# Nanobody mutants against a Haladaptatus ArsR family regulator

Target, an ArsR family transcriptional regulator from Haladaptatus: MSQGAGVRPNDESNHFDVFEVFDVITQQTRKDLIADIVGHPKGMPSMKELQYLNPDVDRTTILGHLRKLMDANVVDSVAFPDGQRPDEGPYKFYYITERARELFDKNGIFDPDVRRPLYAQVEKPADVKHAEELARPQLE

Starting nanobody, numbered sequentially along the chain: DVQLVESGGGLVQPGGSLRLSCAASESILSLNRMAWYRQGPGEQRELVAVIFSNGSTSYADSVKGRFTISRDNAKNMVYLLMSNLRPEDTAVYYCNRLFSAPWGQGTQVTVSS

Modelled complex:
Amino acid sequence: MSQGAGVRPNDESNHFDVFEVFDVITQQTRKDLIADIVGHPKGMPSMKELQYLNPDVDRTTILGHLRKLMDANVVDSVAFPDGQRPDEGPYKFYYITERARELFDKNGIFDPDVRRPLYAQVEKPADVKHAEELARPQLE
Amino acid sequence: DVQLVESGGGLVQPGGSLRLSCAASESILSLNRMAWYRQGPGEQRELVAVIFSNGSTSYADSVKGRFTISRDNAKNMVYLLMSNLRPEDTAVYYCNRLFSAPWGQGTQVTVSS
């Protein structure tokens, strides 16, 4: 059913429950994934980059954790449009939502100024470096 | 958050060995990736070694072949065995989860003839 006159009931894009957010970010793998996204020089790692930093967690498990973070509006994804996908390298990327960034800043957690220099020091093979350097699609 | 306390630093001669210890205040069984960092005088903190829960490890090029990171989940300990130490290894060494803050006090390693 389409939106009624003037007012939308609870819209998923407007949902941001602080208690739900803190619940989902207490799990260690999800903390690690948030730290990886925050530490990325573009703030937008691909799955390839997340897998490299989490070699003890399989891809399906990483995806499940990302979905929980996305359901809580902590993380979102963006992809190149069809026809703009690079021939090599990833086409989909994950980032921290604006509302989650604000909450983290208010609470002094997941500070990018702390994490980015540390992320930059991790030795990465050429394919992971390529994924890191690839331009990101526009969010709009 | 898990509290982490570093120890085992000291003054050693070049070519010597030292084992650093990192004691966790609670179980580290669920901690996927633990790291040692170091910070020399006037330098930025640098990553030295990482150990993952599956036992895999990664090292900075400057310490490969000389340093070994390990973990003992039963004792809630992470270790850094440093061999063939050089003056440039002089730094305060910190243990933490990879990419995490805040930092503990660290443990000073001084390599001097």
């Amino acid at each position: 059913m389409s939106q009624g006159a003037g007012v939308r009931p609870n819209d998923e894009s407007n949902h941001f429950d602080v208690f739900e957010v803190f619940d989902v970010i207490t799990q260690q793998t999800r903390k690690d994934l948030i730290a990886d996204i925050v530490g990325h020089p573009k703030g937008m790692p691909s799955m390839k980059e997340l897998q490299y930093l989490n070699p003890d967690v399989d891809r399906t498990t990483i995806l499940g954790h990302l979905r929980k973070l996305m359901d809580a509006n902590v993380v979102d994804s963006v992809a190149f449009p069809d026809g703009q996908r690079p021939d090599e390298g990833p086409y989909k990327f994950y980032y921290i939502t604006e509302r989650a960034r604000e909450l983290f800043d208010k609470n002094g957690i997941f500070d990018p100024d702390v994490r980015r220099p540390l992320y930059a020091q991790v030795e990465k093979p050429a394919d992971v470096k390529h994924a890191e350097e690839l331009a990101r699609p526009q969010l709009e | 958050d898990v509290q982490l306390v570093e120890s085992g630093g000291g003054l050693v001669q070049p070519g010597g060995s030292l084992r650093l210890s990192c004691a966790a205040s609670e179980s580290i069984l669920s901690l996927n990736r633990m790291a040692w960092y170091r910070q020399g005088p006037g330098e930025q903190r640098e990553l030295v070694a990482v150990i993952f829960s599956n036992g895999s490890t990664s090292y900075a090029d400057s310490v490969k072949g000389r340093f070994t990171i390990s973990r003992d989940n039963a004792k809630n300990m992470v270790y850094l065995l440093m061999s063939n130490l050089r003056p440039e290894d002089t730094a305060v060494y910190y243990c933490n989860r990879l990419f995490s803050a805040p930092w503990g006090q660290g443990t000073q390693v001084t390599v001097s003839s």

All structures were modeled, and every effect on binding is a prediction rather than a measurement.

## 1. Binder position 59

Tyrosine 59, a CDR2 residue that only grazed target Glu123, was mutated to methionine. Predicted binding was essentially unchanged, and the starting design remained the incumbent. Met59 was equally peripheral, suggesting that the aromatic ring had contributed little.

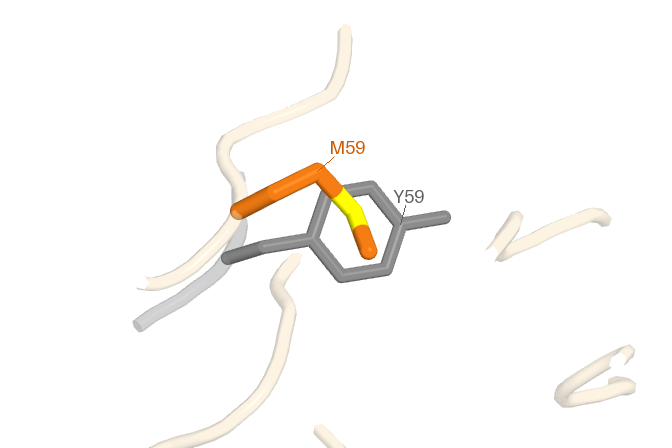
Tyrosine 59 to methionine, with the old side chain gray and the new one orange; target residues, blue in close-ups, are too distant to appear. Dashes in these pictures mark polar contacts in a single prediction; some don't hold up in repeat predictions, and the text doesn't count them.

## 2. Binder position 100

In CDR3, serine 100, which brushed target Arg115, was changed to glycine. This mutant outperformed the starting design in silico and became the incumbent. Gly100 remained marginal, but neighboring Phe99 gained contact with target Ala35. Glycine's backbone freedom may have let the loop seat that ring better.

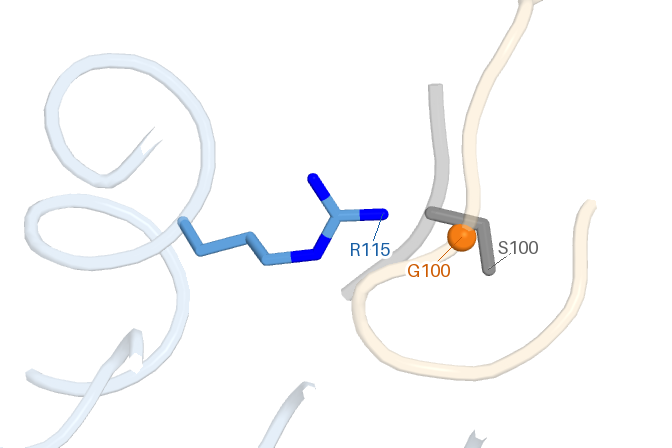
Serine 100 to glycine, beside target Arg115.

## 3. Binder positions 30, 53 and 99

The mutations were serine 30 to threonine (CDR1), serine 53 to arginine (CDR2) and phenylalanine 99 to tyrosine. Ser30 had skimmed target Gln28, and Ser53 had hydrogen-bonded to target Asp56. Phe99 had nestled among target Ala35, Leu118, Tyr119 and Val122, its backbone bonded to Arg115.

Predicted binding was weaker, and the incumbent stood. Thr30 stayed peripheral, Arg53 traded the hydrogen bonds for a salt bridge to target Asp56, and Tyr99 reached target Asp36 and Arg115 but left Val122. Binder Trp103 also lost target Leu118. Disturbed hydrophobic packing may have outweighed the new ion pair.

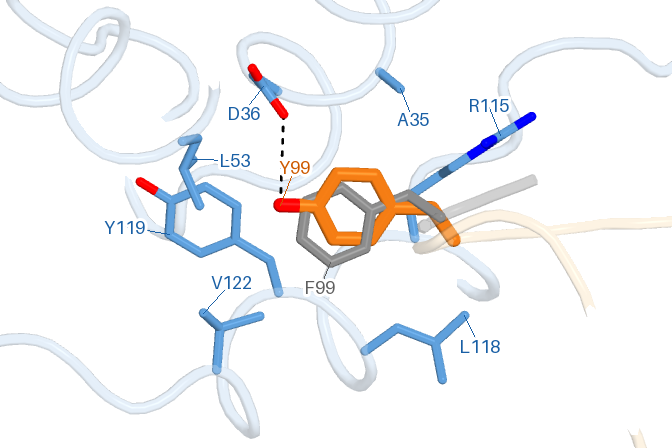
Phenylalanine 99 to tyrosine, among target Ala35, Asp36, Leu118, Tyr119 and Val122.

## 4. Binder positions 53, 54 and 101

This mutant combined serine 53 to alanine, asparagine 54 to tyrosine and alanine 101 to glutamate. Ser53 and Asn54 had both met target Asp56, while Ala101 in CDR3 had scarcely reached target Arg115.

The combination was predicted to strengthen binding greatly and became the incumbent. Ala53 and Tyr54 each lay against target Asp56 and hydrogen-bonded to it through their backbones. Glu101 formed a salt bridge with target Arg115 and a hydrogen bond to the Phe110 backbone. Charge pairing and a closer CDR2 fit were both plausible contributors, but their effects were not separated.

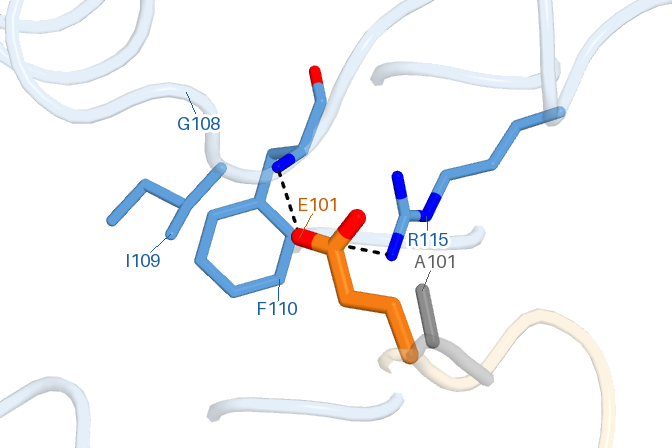
Alanine 101 to glutamate, near target Phe110 and Arg115.

## 5. Binder positions 31 and 52

Leucine 31 to isoleucine (CDR1) was paired with phenylalanine 52 to serine (CDR2). Leu31 had rested on target Gln28, and Phe52 on target Pro55. The mutant badly underperformed the incumbent in silico and was discarded. No reliable complex emerged, so new contacts could not be read. Aromatic rings stack well on proline, and serine would forfeit that interaction.

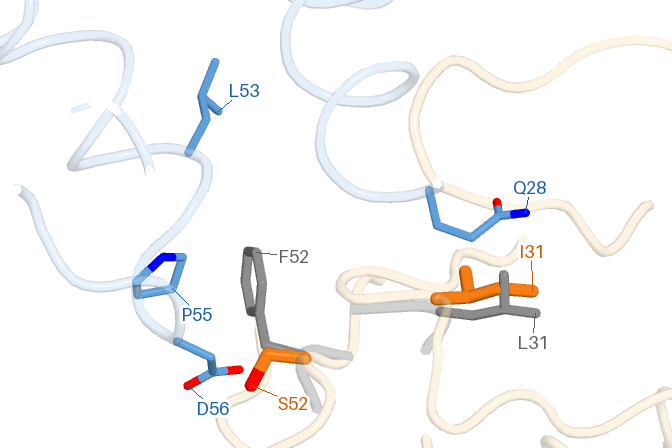
Phenylalanine 52 to serine and leucine 31 to isoleucine, overlaid on the earlier pose with target Gln28 and Pro55.

## 6. Binder positions 52, 54 and 99

Phenylalanine 52 was changed to histidine, tyrosine 54 to leucine and phenylalanine 99 to lysine. The original rings had covered target Pro55, Asp56 and the patch around Leu118, respectively. These mutations were expected to reduce affinity sharply and were dropped. The binder could not be placed with confidence. Burying a charged lysine in a hydrophobic patch would be costly, although any of the mutations could have contributed.

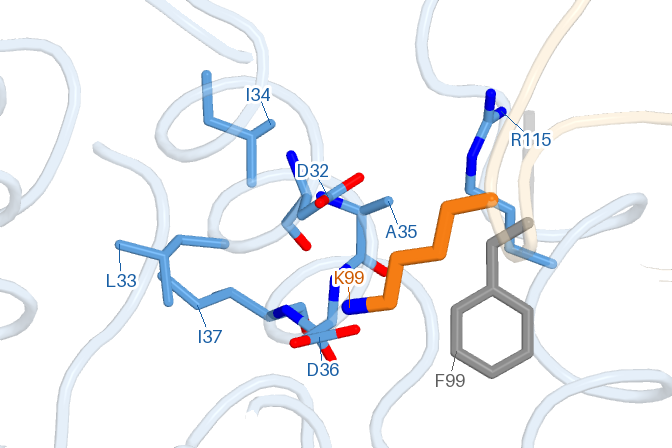
Phenylalanine 99 to lysine, overlaid on the earlier pose near target Ala35, Asp36 and Arg115.

## 7. Binder positions 56, 59 and 99

The mutations were serine 56 to phenylalanine (CDR2), tyrosine 59 to lysine and phenylalanine 99 to valine. Ser56 and Tyr59 had made only glancing contact with target Pro55 and Glu123, whereas Phe99 had occupied the Leu118 patch.

Predicted binding was much weaker, leaving the incumbent in place. The nanobody docked differently: Phe56 met target Glu123, the Lys59 backbone bonded to target Gln121, and Val99 moved to target Gln28, Lys31 and Phe110. Valine may have been too small to anchor the original arrangement.

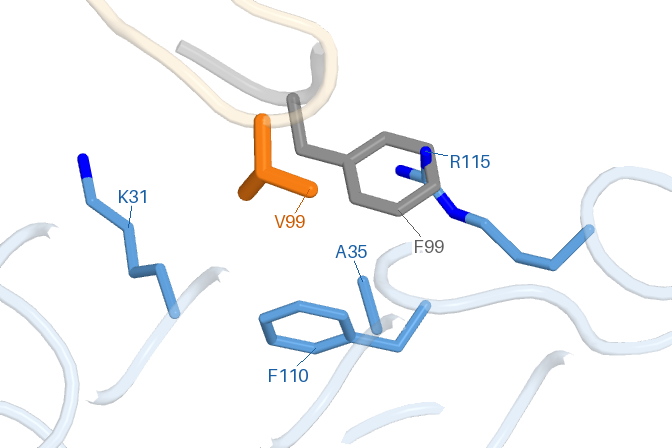
Phenylalanine 99 to valine, with the old binder overlaid on the new pose near target Lys31, Ala35, Phe110 and Arg115.

## 8. Binder positions 30, 33 and 99

Serine 30 to isoleucine accompanied arginine 33 to phenylalanine (CDR1) and phenylalanine 99 to tyrosine. Ser30 had been marginal and Phe99 lodged in its patch. Arg33 had formed salt bridges with target Asp32 and Asp36 and hydrogen bonds to the Asp32 and Leu53 backbones.

The set was computed to be highly unfavorable and was not retained. Its placement was uncertain. Removing the cation from an acidic site was one likely cause.

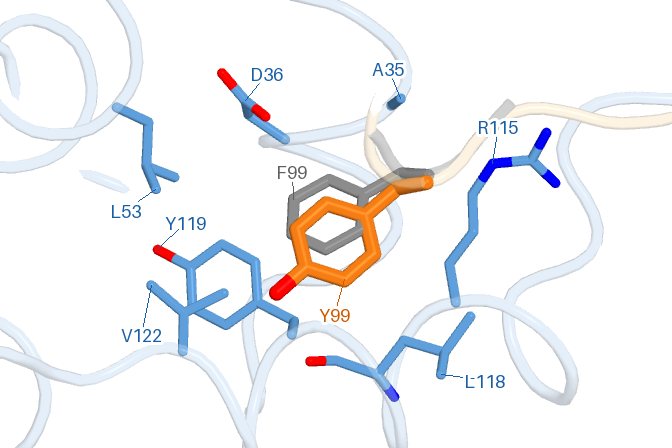
Phenylalanine 99 to tyrosine, overlaid on the earlier pose among target Ala35, Leu118, Tyr119 and Val122.

## 9. Binder positions 31 and 99

Leucine 31, against target Gln28, was mutated to isoleucine, and phenylalanine 99, against target Leu118 and its neighbors, to histidine. The pair was predicted to weaken binding severely and was rejected. Modeling gave no dependable complex. Histidine's more polar ring may have suited the patch poorly, but Ile31, shared with mutant 5, could also have been responsible.

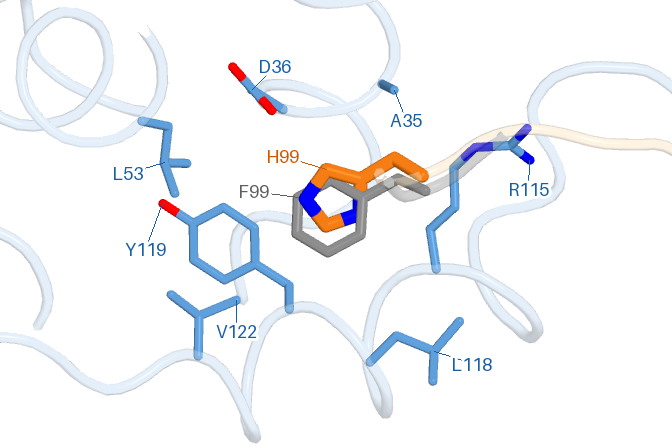
Phenylalanine 99 to histidine, overlaid on the earlier pose among target Ala35, Leu118, Tyr119 and Val122.

## 10. Binder position 33

Arginine 33, the partner of target Asp32, Asp36 and Leu53, was changed to tyrosine. Predicted binding was far weaker, and the incumbent was kept. No trustworthy docking remained. This single mutation isolated the importance of Arg33, probably because neither tyrosine nor the earlier phenylalanine could offset the aspartates' charge or reproduce arginine's hydrogen bonding.

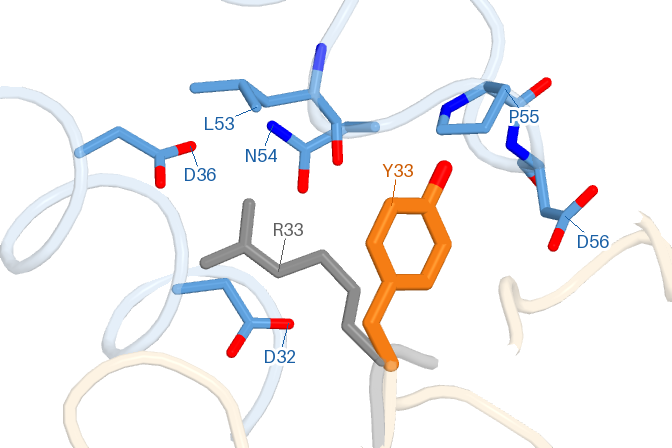
Arginine 33 to tyrosine, overlaid on the earlier pose near target Asp32, Asp36 and Leu53.

## 11. Binder positions 30, 53 and 101

This mutant carried serine 30 to asparagine, alanine 53 to serine and glutamate 101 to asparagine. Ser30 had grazed target Gln28, Ala53 had abutted target Asp56, and Glu101 had engaged target Arg115 and Phe110.

It underperformed the incumbent in silico by a wide margin and was set aside. Asn30 stayed peripheral, and Ser53 regained its side-chain hydrogen bond to target Asp56. Neutral Asn101 hardly reached target Arg115, and binder Phe99 no longer packed against that arginine. The lost salt bridge was the most apparent explanation, though it was not tested alone.

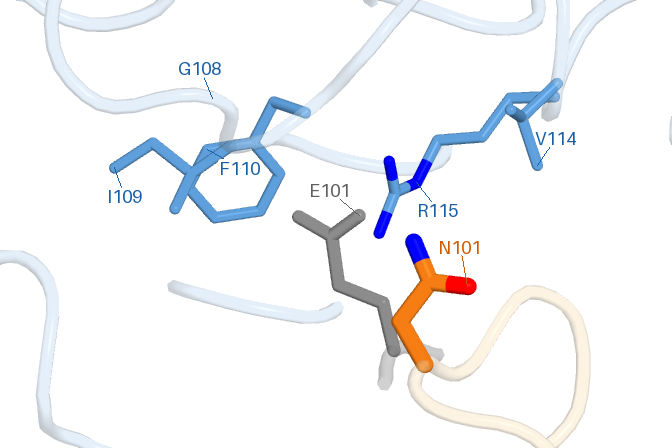
Glutamate 101 to asparagine, near target Phe110, Val114 and Arg115.

## 12. Binder positions 58 and 97

Serine 58 to asparagine (CDR2) was combined with arginine 97 to glutamate (CDR3). Ser58 had only brushed target Glu123, and Arg97 had sat near the similarly charged target Lys31.

The mutations were expected to enhance affinity, and this mutant became the incumbent. Asn58 hydrogen-bonded to target Tyr52 and the Glu123 backbone. Glu97 bonded to target Gln28, although it lay near acidic Asp32. Binder Asn32 gained a hydrogen bond to that aspartate, while binder Leu31 and Trp103 lost their packing contacts. Having exchanged one repulsion for another, the mutant perhaps benefited mainly from the added hydrogen bonds.

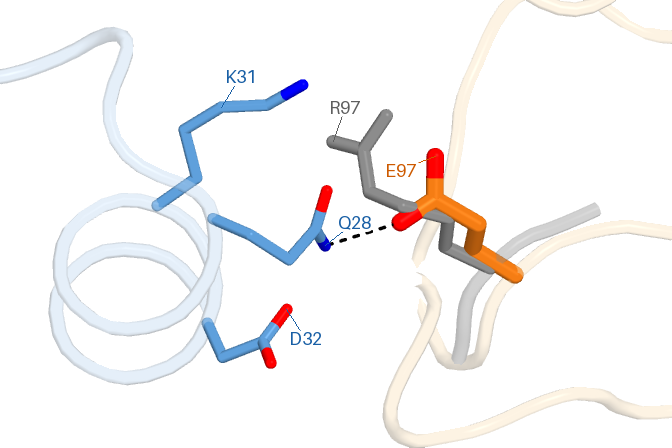
Arginine 97 to glutamate, near target Gln28, Lys31 and Asp32.

## 13. Binder positions 52 and 59

Phenylalanine 52, resting on target Pro55, was mutated to glycine, and tyrosine 59, at the fringe of target Glu123, to phenylalanine. The pair was computed to be strongly unfavorable and was not adopted. Gly52 left the proline and Phe59 stayed marginal. Binder Ser56 picked up target Pro55 and Asp56, while Ala53 lost packing against the latter. Since position 59 had tolerated methionine, the missing ring at 52 was the likelier cause.

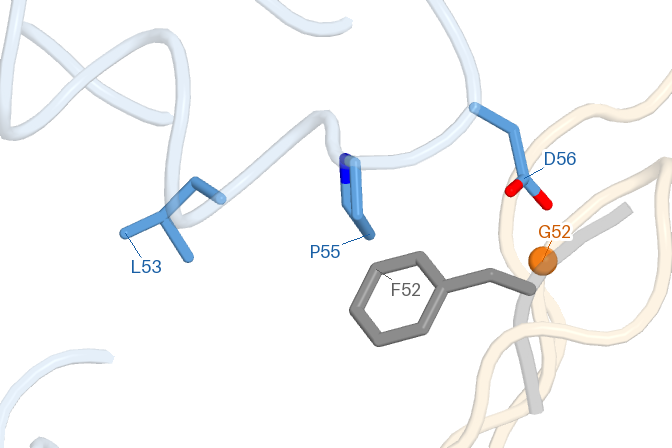
Phenylalanine 52 to glycine, near target Leu53, Pro55 and Asp56.

## 14. Binder positions 58, 59 and 101

The mutations were asparagine 58 to aspartate, tyrosine 59 to phenylalanine and glutamate 101 to leucine. Asn58 had linked target Tyr52 and Glu123, and Tyr59 had been peripheral. Glu101 had touched target Val114 and paired with Arg115.

The mutant was predicted to bind far more weakly and was discarded. Its binding mode was unresolved. Leucine could not keep the salt bridge, and aspartate would put a negative charge beside target Glu123, so either might have hurt.

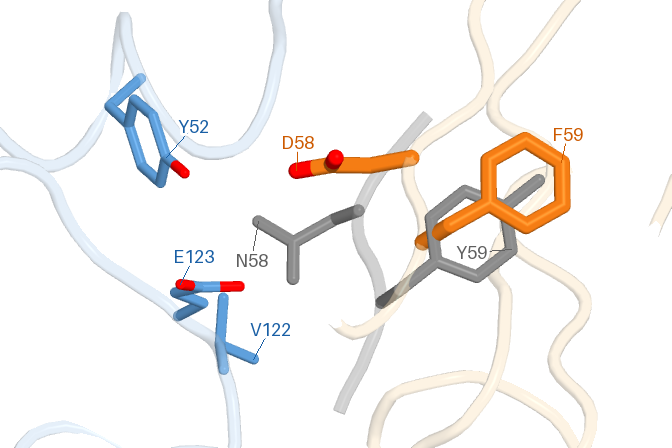
Asparagine 58 to aspartate and tyrosine 59 to phenylalanine, near target Tyr52, Val122 and Glu123.

## 15. Binder positions 54, 58 and 99

Tyrosine 54 was changed to phenylalanine, asparagine 58 to aspartate and phenylalanine 99 to leucine. They had contacted target Asp56, the Tyr52 and Glu123 pair, and the hydrophobic patch, respectively.

These mutations were expected to reduce affinity greatly, and the incumbent stood. Phe54 preserved the contacts with target Asp56, although binder Ala53 lost its packing there. Asp58 kept target Tyr52 but lost Glu123, and Leu99 no longer reached target Val122. Charge repulsion and incomplete filling of the patch may both have mattered.

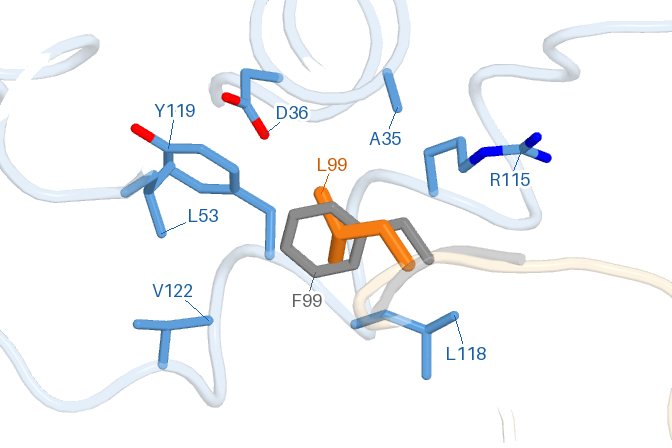
Phenylalanine 99 to leucine, among target Ala35, Leu118, Tyr119 and Val122.

## Final design and target preferences

Mutant 12 was the best design, carrying Ala53, Tyr54, Asn58, Glu97, Gly100 and Glu101. Its interface was modeled confidently, and its predicted binding was far stronger than the starting nanobody's.

Final sequence: DVQLVESGGGLVQPGGSLRLSCAASESILSLNRMAWYRQGPGEQRELVAVIFAYGSTNYADSVKGRFTISRDNAKNMVYLLMSNLRPEDTAVYYCNELFGEPWGQGTQVTVSS

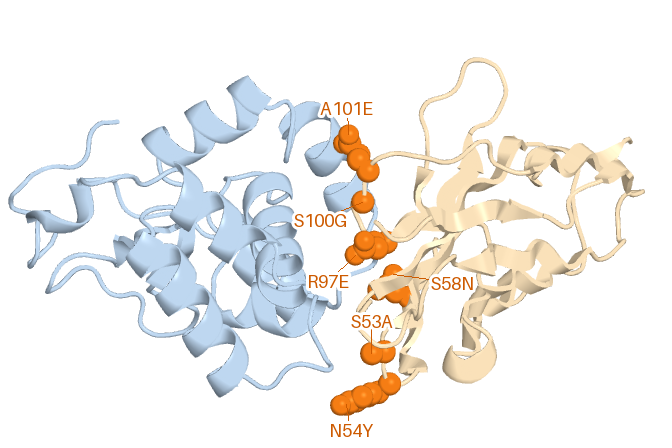
The final complex, with the target pale blue, the binder pale orange and side chains differing from the start as orange spheres.

The predictions favored a cation at binder Arg33 facing target Asp32 and Asp36, and an anion at Glu101 facing target Arg115. They favored phenylalanine at position 52, on target Pro55, and at position 99, among target Ala35, Leu118, Tyr119 and Val122, with flexible Gly100 alongside. Ala53 and Tyr54 suited target Asp56, neutral Asn58 bridged target Tyr52 and Glu123, and Glu97 reached target Gln28. Binder framework residues Tyr37, Leu47 and Lys64, never varied, completed the interface along target Leu118 to Glu123.

The predictions argued against aromatic replacements for Arg33, smaller or more polar residues at 52 and 99, an uncharged residue at 101 and an acid at 58. Only the preferences at 33 and 100, and the tolerance of methionine at 59, came from single mutations; the rest were inferred from combinations.